Q: The target is a RidA family protein from a Cryomorphaceae bacterium.

Target sequence: MTKKLDFPFSDATIVNNVIYVAGQVGNIPGTNELVPGGIKEETKQTMKNIEGVLLALGSSMDKVFKCTCMLSDISEWGQMSEEYIKFFKDGKRPSRSAFAGTGLALGAKVEIECWAIK

Starting minibinder: MRYRLEPDPDPRYDFKLYVYDDNDNVVLIARYLFSKGGIKRAMIDSVLPGADQNEAFRFAQEVAEELARRLSQ

Predicted structure:
């Protein structure tokens, strides 16, 4: 079992039919362990974790309208973006911000939050 | 899949949901806070990776929606 259930925040809140998904990292589901393989594998798993929260709330990636991507190293922006884009259909890409900071939860290379319509 | 639902001892949530696969493994745990007609807050944790994760997420959604309907009556 992960320790996620004791976090000081929720995975999602729903306000006025908008789902605000908390920032997700590329942890192996059910654990606090990041998937191996670097930025591309962490991005892939991060997006899968976001999708899981949305599905459990009756939404989907097609209903995402905004994402924020947080990196620990801005030089990895290109590789992160290559995996990120695979989760959206042509014409359904949400608006996005991306930036780097000094560190992310669990020592992750990427953390992504997305907002969606319910 | 099967589920178990219990009141949540944490005042931030109303209910805790456990979803089990056909081998009685817990595959998803969720906590929900409800308000008028819907889910207001959720914490959703999956414990088994694999091809069945999206099925578990959809199952949890169905249970939560039914509970929301019952609470709105």
């Amino acid at each position: 079992m992960t320790k996620k259930l004791d976090f000081p925040f929720s995975d999602a809140t729903i306000v006025n039919n908008v789902i605000y998904v908390a920032g997700q990292v590329g942890n192996i589901p059910g654990t606090n362990e990041l998937v191996p393989g670097g930025i591309k594998e962490e991005t892939k798993q991060t997006m899968k974790n976001i999708e899981g929260v949305l599905l459990a709330l009756g939404s989907s990636m097609d209903k995402v309208f905004k994402c924020t991507c947080m990196l620990s190293d801005i030089s990895e922006w290109g590789q992160m973006s290559e995996e990120y884009i695979k989760f959206f259909k042509d014409g359904k890409r949400p608006s996005r911000s991306a930036f780097a900071g000094t560190g992310l939860a669990l020592g992750a290379k990427v953390e992504i939050e997305c907002w969606a319509i319910k | 899949m099967r589920y178990r639902l219990e009141p949540d001892p944490d005042p931030r949530y109303d209910f805790k949901l456990y979803v089990y696969d056909d081998n009685d493994n817990v595959v998803l745990i969720a906590r929900y806070l409800f308000s008028k007609g819907g889910i207001k807050r959720a914490m959703i944790d999956s414990v088994l990776p694999g091809a069945d994760q999206n099925e578990a997420f959809r199952f949890a959604q169905e249970v939560a929606e039914e509970l929301a309907r019952r609470l709105s009556q």

All structures and binding changes here are computational predictions rather than experimental observations.

What does V47L do, in a loop of the binder?

A: It is about level with the starting design by the score, so the start remains the reference, the best design so far. Valine rests against target M1, whereas leucine only grazes target G30. Neither contact appears to matter much.

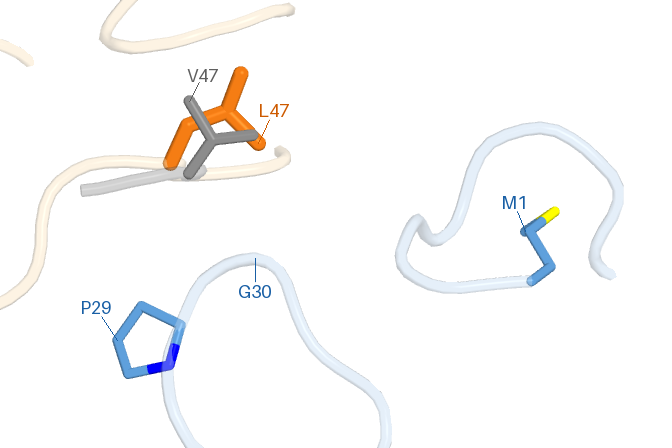
V47L is shown with the old side chain in gray, the new one in orange, and target M1, P29 and G30 in blue. Each close-up shows one of several predicted models, with close polar atoms joined by dashes; the description keeps to bonds found in a majority of the models.

Q: What about I44S+F57D+R58E?

A: The calculation strongly disfavors it, and the binder cannot be placed reliably. In the reference, I44 on strand 4 and F57 on the helix together cover target G52, V53, L55, A56 and L57, while binder R58 skims target L55. Polar and acidic replacements probably suit this nonpolar patch poorly, though their effects cannot be separated.

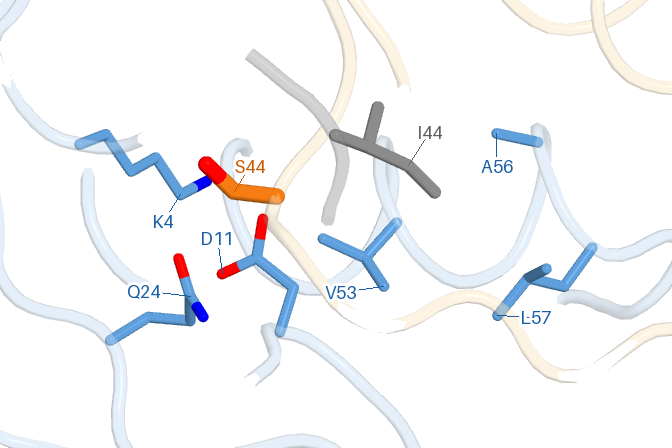
I44S is overlaid on the reference pose beside target V53, A56 and L57.

Q: How does V26I+A42N+P49E fare?

A: It is expected to be a much weaker binder, with no dependable pose. The original loop residues lie near target M1 and P29, while A42 on strand 4 forms backbone hydrogen bonds with target D11 and A12. A larger asparagine might crowd that pairing, but either loop mutation could contribute.

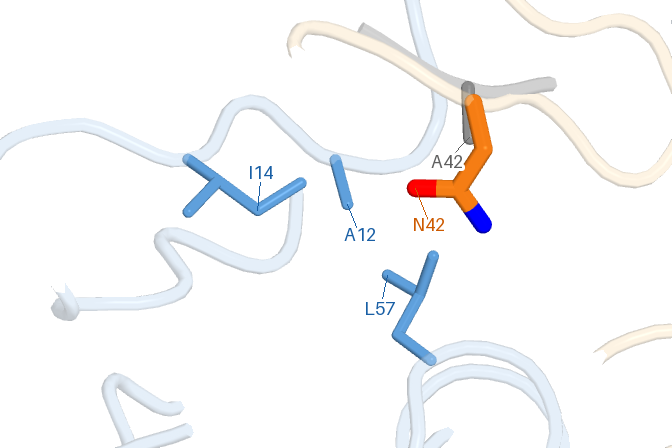
A42N is laid onto the reference pose with target A12, I14 and L57.

Q: And R58V alone, in the helix?

A: It is far inferior by the score, and its placement is uncertain. Arginine only brushes target L55, so the contacts do not explain so large a loss. Valine branches close to the backbone and may destabilize the helix.

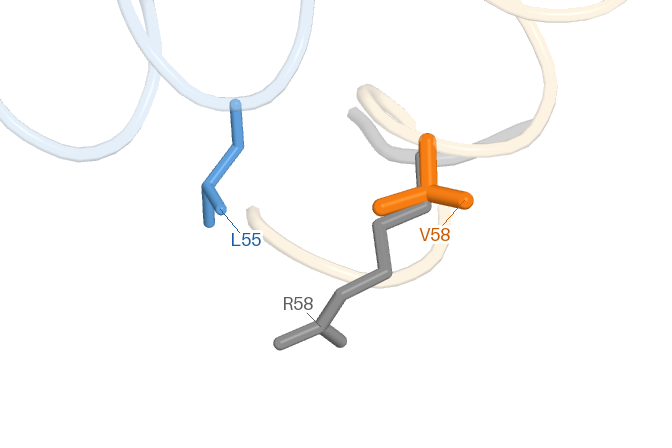
R58V is superimposed on the reference pose near target L55.

Q: What happens with D45Y, on strand 4?

A: This is computed to be unfavorable. Aspartate lies against target K4, and the tyrosine variant has no reliable pose. The ring may be awkward to accommodate where a small acid complements the lysine.

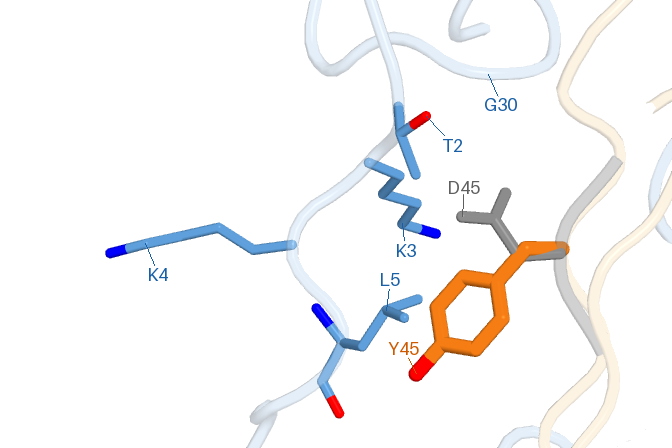
D45Y appears with target T2, K3, K4, L5 and G30.

Q: What about R41S, on the same strand?

A: It is superior by the score and becomes the reference. Arginine touches and hydrogen-bonds to target S10; serine instead sits against target T13. Since the gain comes despite a lost hydrogen bond, a small side chain may simply fit better beside the paired strands.

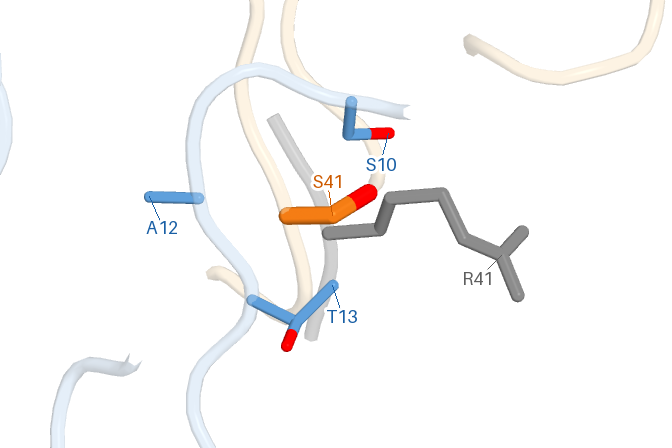
R41S is shown with target S10, A12 and T13.

Q: How does S41R+M43K+S46T compare with that?

A: It is strongly disfavored by the calculation. The restored arginine still meets target T13, and threonine, like serine, just reaches target G30. Methionine at binder position 43 lies across target S10 and D11, but lysine keeps only D11. Undoing R41S and shrinking that contact may both carry a cost.

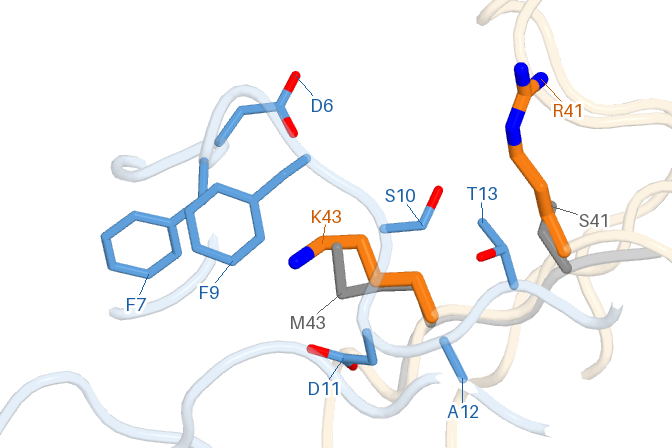
M43K and S41R are drawn with target residues including S10, D11 and T13.

Q: What does F57V do in the helix?

A: A much weaker binder is expected. Phenylalanine spreads over target G52, L55 and A56, while valine leaves the pose unresolved. Glycine's lack of a side chain probably leaves room on the target helix that a broad ring fills and valine cannot.

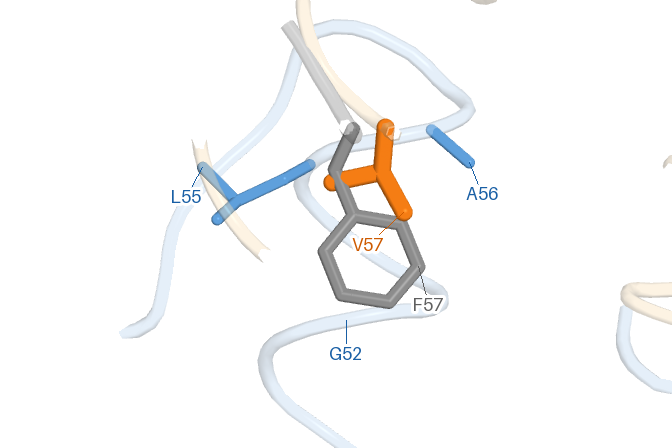
F57V is seen with target G52, L55 and A56.

Q: And S41R+M43R+Q61L?

A: This is computed to be highly unfavorable, without a trustworthy pose. In the reference, the two strand residues contact target T13, S10 and D11, and the binder's helical Q61 meets target A56, L57 and G58. Two long, positive side chains may disturb the strand, although no mutation is isolated.

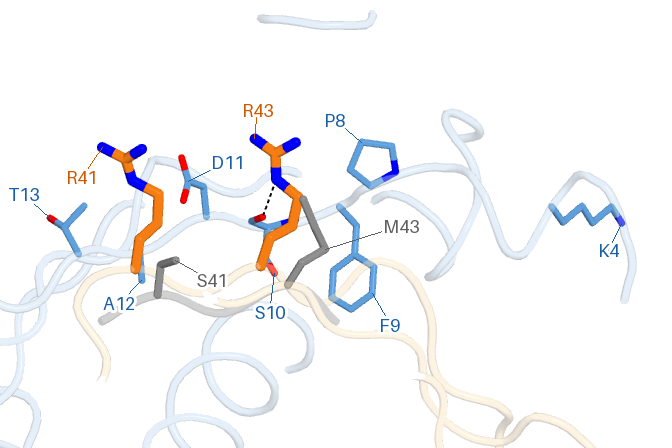
M43R and S41R appear near target K4, S10, D11 and T13.

Q: What comes of R58K?

A: The calculation is essentially indifferent, so arginine stays. Both residues lean on target L55, plausibly through their long carbon stems, and both suit a helix better than valine does.

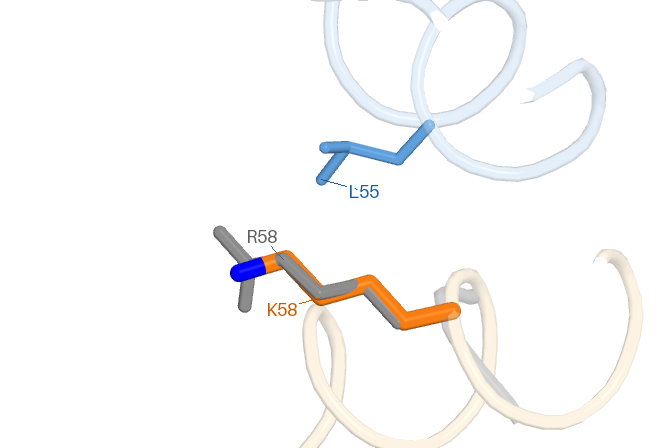
R58K is shown beside target L55.

Q: How about R12Y+D45E+P49L?

A: By the score it is far inferior, and no clear pose emerges. In the reference, loop residue R12 hydrogen-bonds to the backbone of target F7 and F9, whereas binder D45 and P49 make little or no contact. Losing arginine's multiple hydrogen-bond donors is a plausible cause, but it is not tested alone.

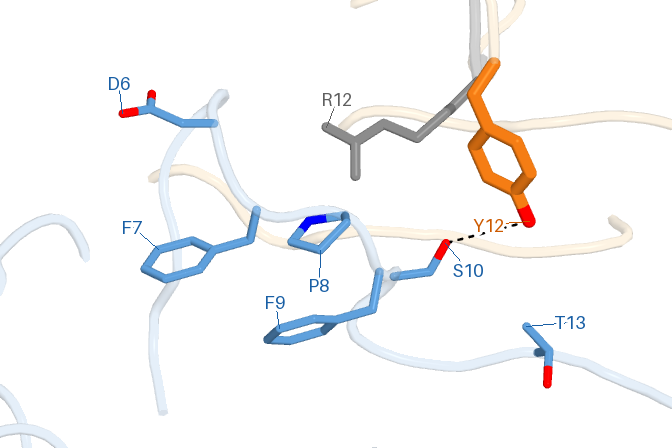
R12Y is drawn with target residues including D6, F7 and F9.

Q: What does Q61H do, in the helix?

A: The calculation favors it, and it joins R41S in the reference. Histidine meets the same target residues as glutamine: A56, L57 and G58. Its flat ring may fit the end of the target helix more snugly, though the unchanged contacts leave the reason open.

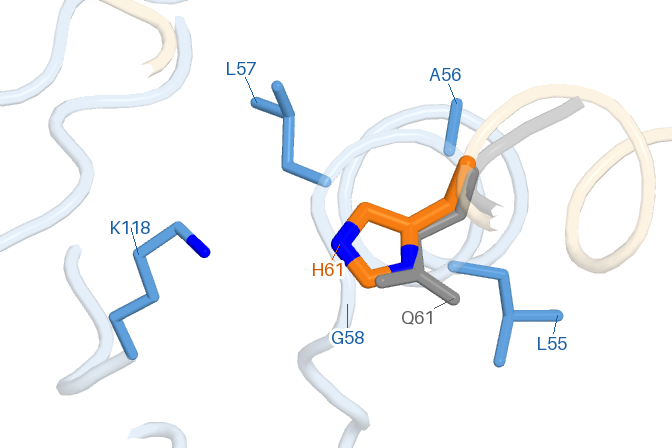
Q61H appears with target L55, A56, L57, G58 and K118.

Q: And R58Q?

A: It is computed to be roughly neutral and is not kept. Glutamine preserves the contact with target L55, suggesting that a long, helix-compatible side chain is enough without a positive charge.

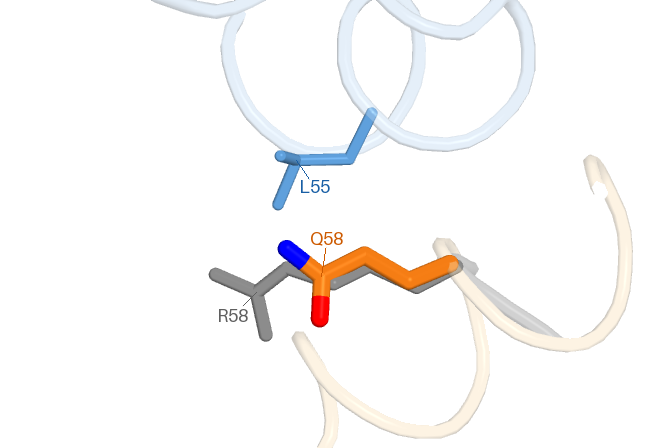
R58Q is seen next to target L55.

Q: How does D45Y behave on this reference?

A: Again it is inferior by the score. Here aspartate has no persistent target contact, and tyrosine only skims target K3, K4 and L5. No lost contact explains this, though a negative charge near those lysines may help at a distance.

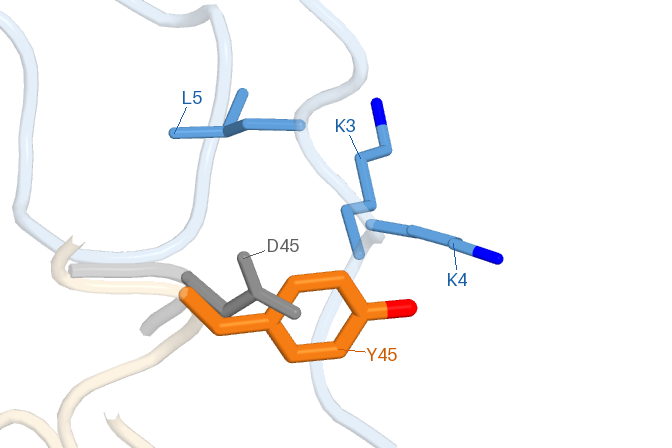
D45Y is shown with target K3, K4 and L5.

Q: What about Y32R, on strand 3?

A: It is expected to be a far weaker binder. Tyrosine hydrogen-bonds to the backbone of target A56, and the arginine variant cannot be positioned with confidence. Arginine can also donate hydrogen bonds, but its charge and flexibility probably suit this nonpolar neighborhood less well.

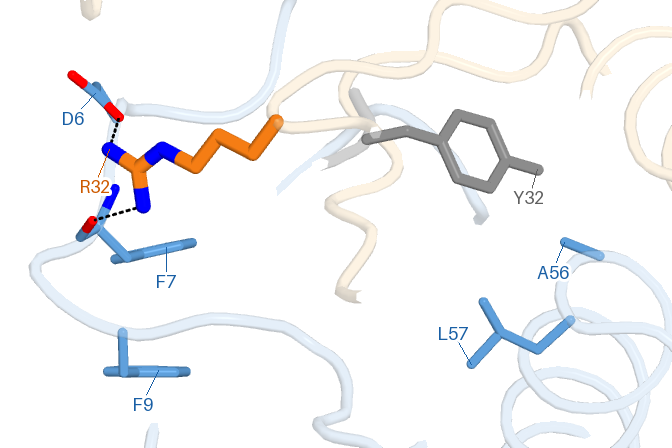
Y32R appears with target D6, F7, F9, A56 and L57.

Q: What is the result of F57I?

A: The calculation disfavors it heavily. Isoleucine still reaches target G52, L55 and A56, but the interface shifts. Binder I39 loses target I14 and L57, while binder I44 gains target A56 and binder R12 gains a hydrogen bond to target F9's backbone. Together with F57V, this suggests that hydrophobicity cannot substitute for the ring's shape.

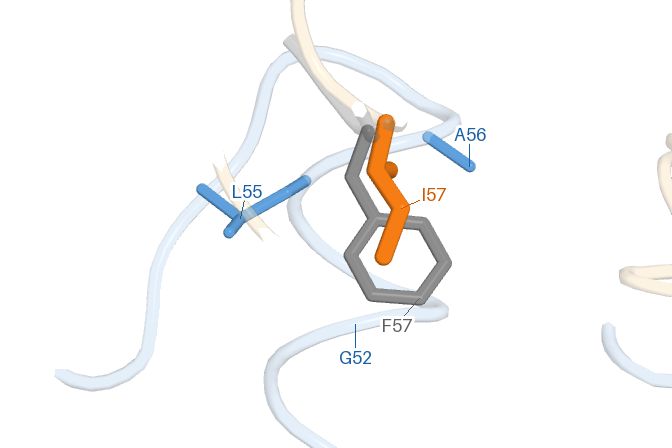
F57I is drawn against target G52, L55 and A56.

Q: How does I29L+A42E+I44M turn out?

A: It is computed to be very unfavorable, with an uncertain pose. In the reference, I29 on strand 3 has no lasting contact, but binder A42 and I44 both hydrogen-bond through their backbones to target D11. The alanine also pairs with target A12 and touches target L57. Glutamate could force bulk and charge against that leucine, although the other mutations may share responsibility.

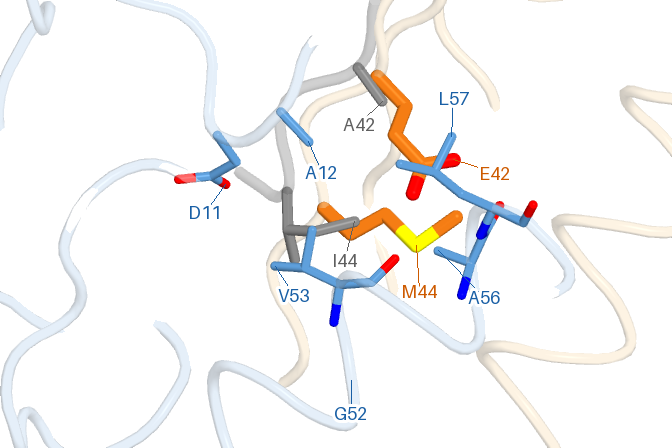
A42E and I44M are overlaid on the reference pose near target D11, A12, V53 and L57.

Q: And K40E+S46T+A68V?

A: This is expected to be a stronger binder, and all three mutations enter the reference. On strand 4, E40 keeps the backbone pairing with target I14, and position 46 moves from target M1 to P29. Helix position 68 makes no stable contact either way.

Elsewhere, binder Y32 gains target L57, and target K4 gains a contact with binder M43 and a hydrogen bond from binder I44's backbone. Target D6 loses both a like-charge neighbor, binder D10, and a salt bridge with binder R12, while binder A42 leaves target L57. The benefit may come from this overall adjustment; no single mutation can be credited.

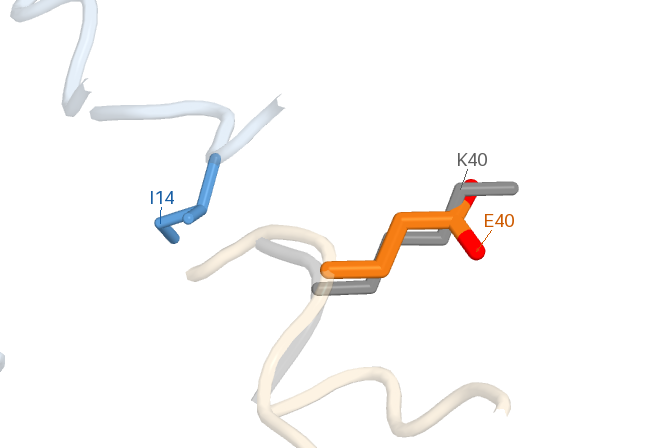
K40E is shown beside target I14.

Q: What does M43L do, on strand 4?

A: It is inferior by the score, so methionine stays. Leucine retains target S10 and D11 but misses K4. That target lysine also loses its contacts with binder I44 and D45, and binder Y32 parts from target L57. Methionine's longer, unbranched chain probably spans the site better.

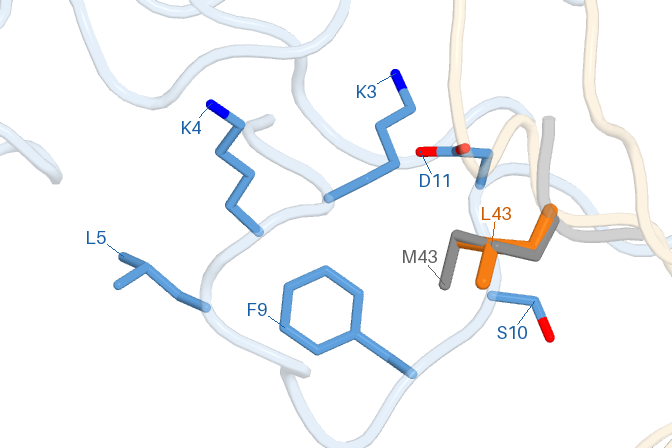
M43L appears with target residues including K4, S10 and D11.

Q: Which design is best overall?

A: The one carrying K40E+R41S+S46T+Q61H+A68V is far superior to the start by the score, and its interface is predicted with confidence.

Final sequence: MRYRLEPDPDPRYDFKLYVYDDNDNVVLIARYLFSKGGIESAMIDTVLPGADQNEAFRFAHEVAEELVRRLSQ

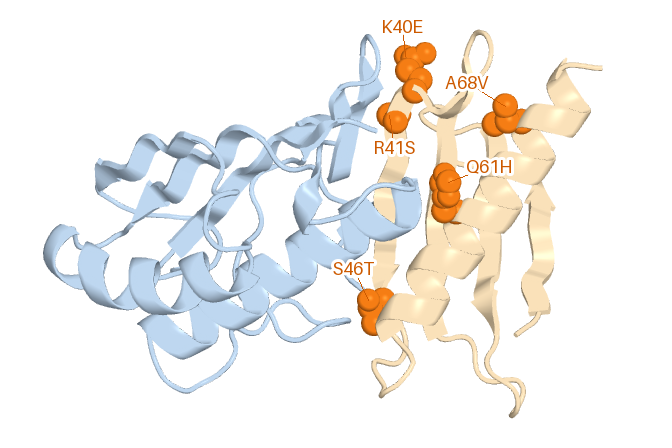
The whole complex shows the target in pale blue and the binder in pale orange, with side chains that differ from the start as orange spheres.

Q: What does this target want from a binder?

A: The predictions favor a strand whose backbone at positions 40, 42 and 44 hydrogen-bonds to target I14, A12, D11 and K4. Along it, they prefer serine to arginine at 41, methionine to leucine at 43, and aspartate to tyrosine at 45. A small A42 and a nonpolar I44 look worth keeping, as does the loop's hydrogen-bonding R12, though that evidence comes from combined mutations.

They also favor covering target G52 through G58 with rings: binder F57, H61 and Y32, whose hydroxyl can bond to the target backbone. Binder position 58 accepts long arginine, lysine or glutamine side chains. The calculations argue against valine there, against valine or isoleucine at 57 and arginine at 32, and more tentatively against new acidic groups facing the target's nonpolar patch.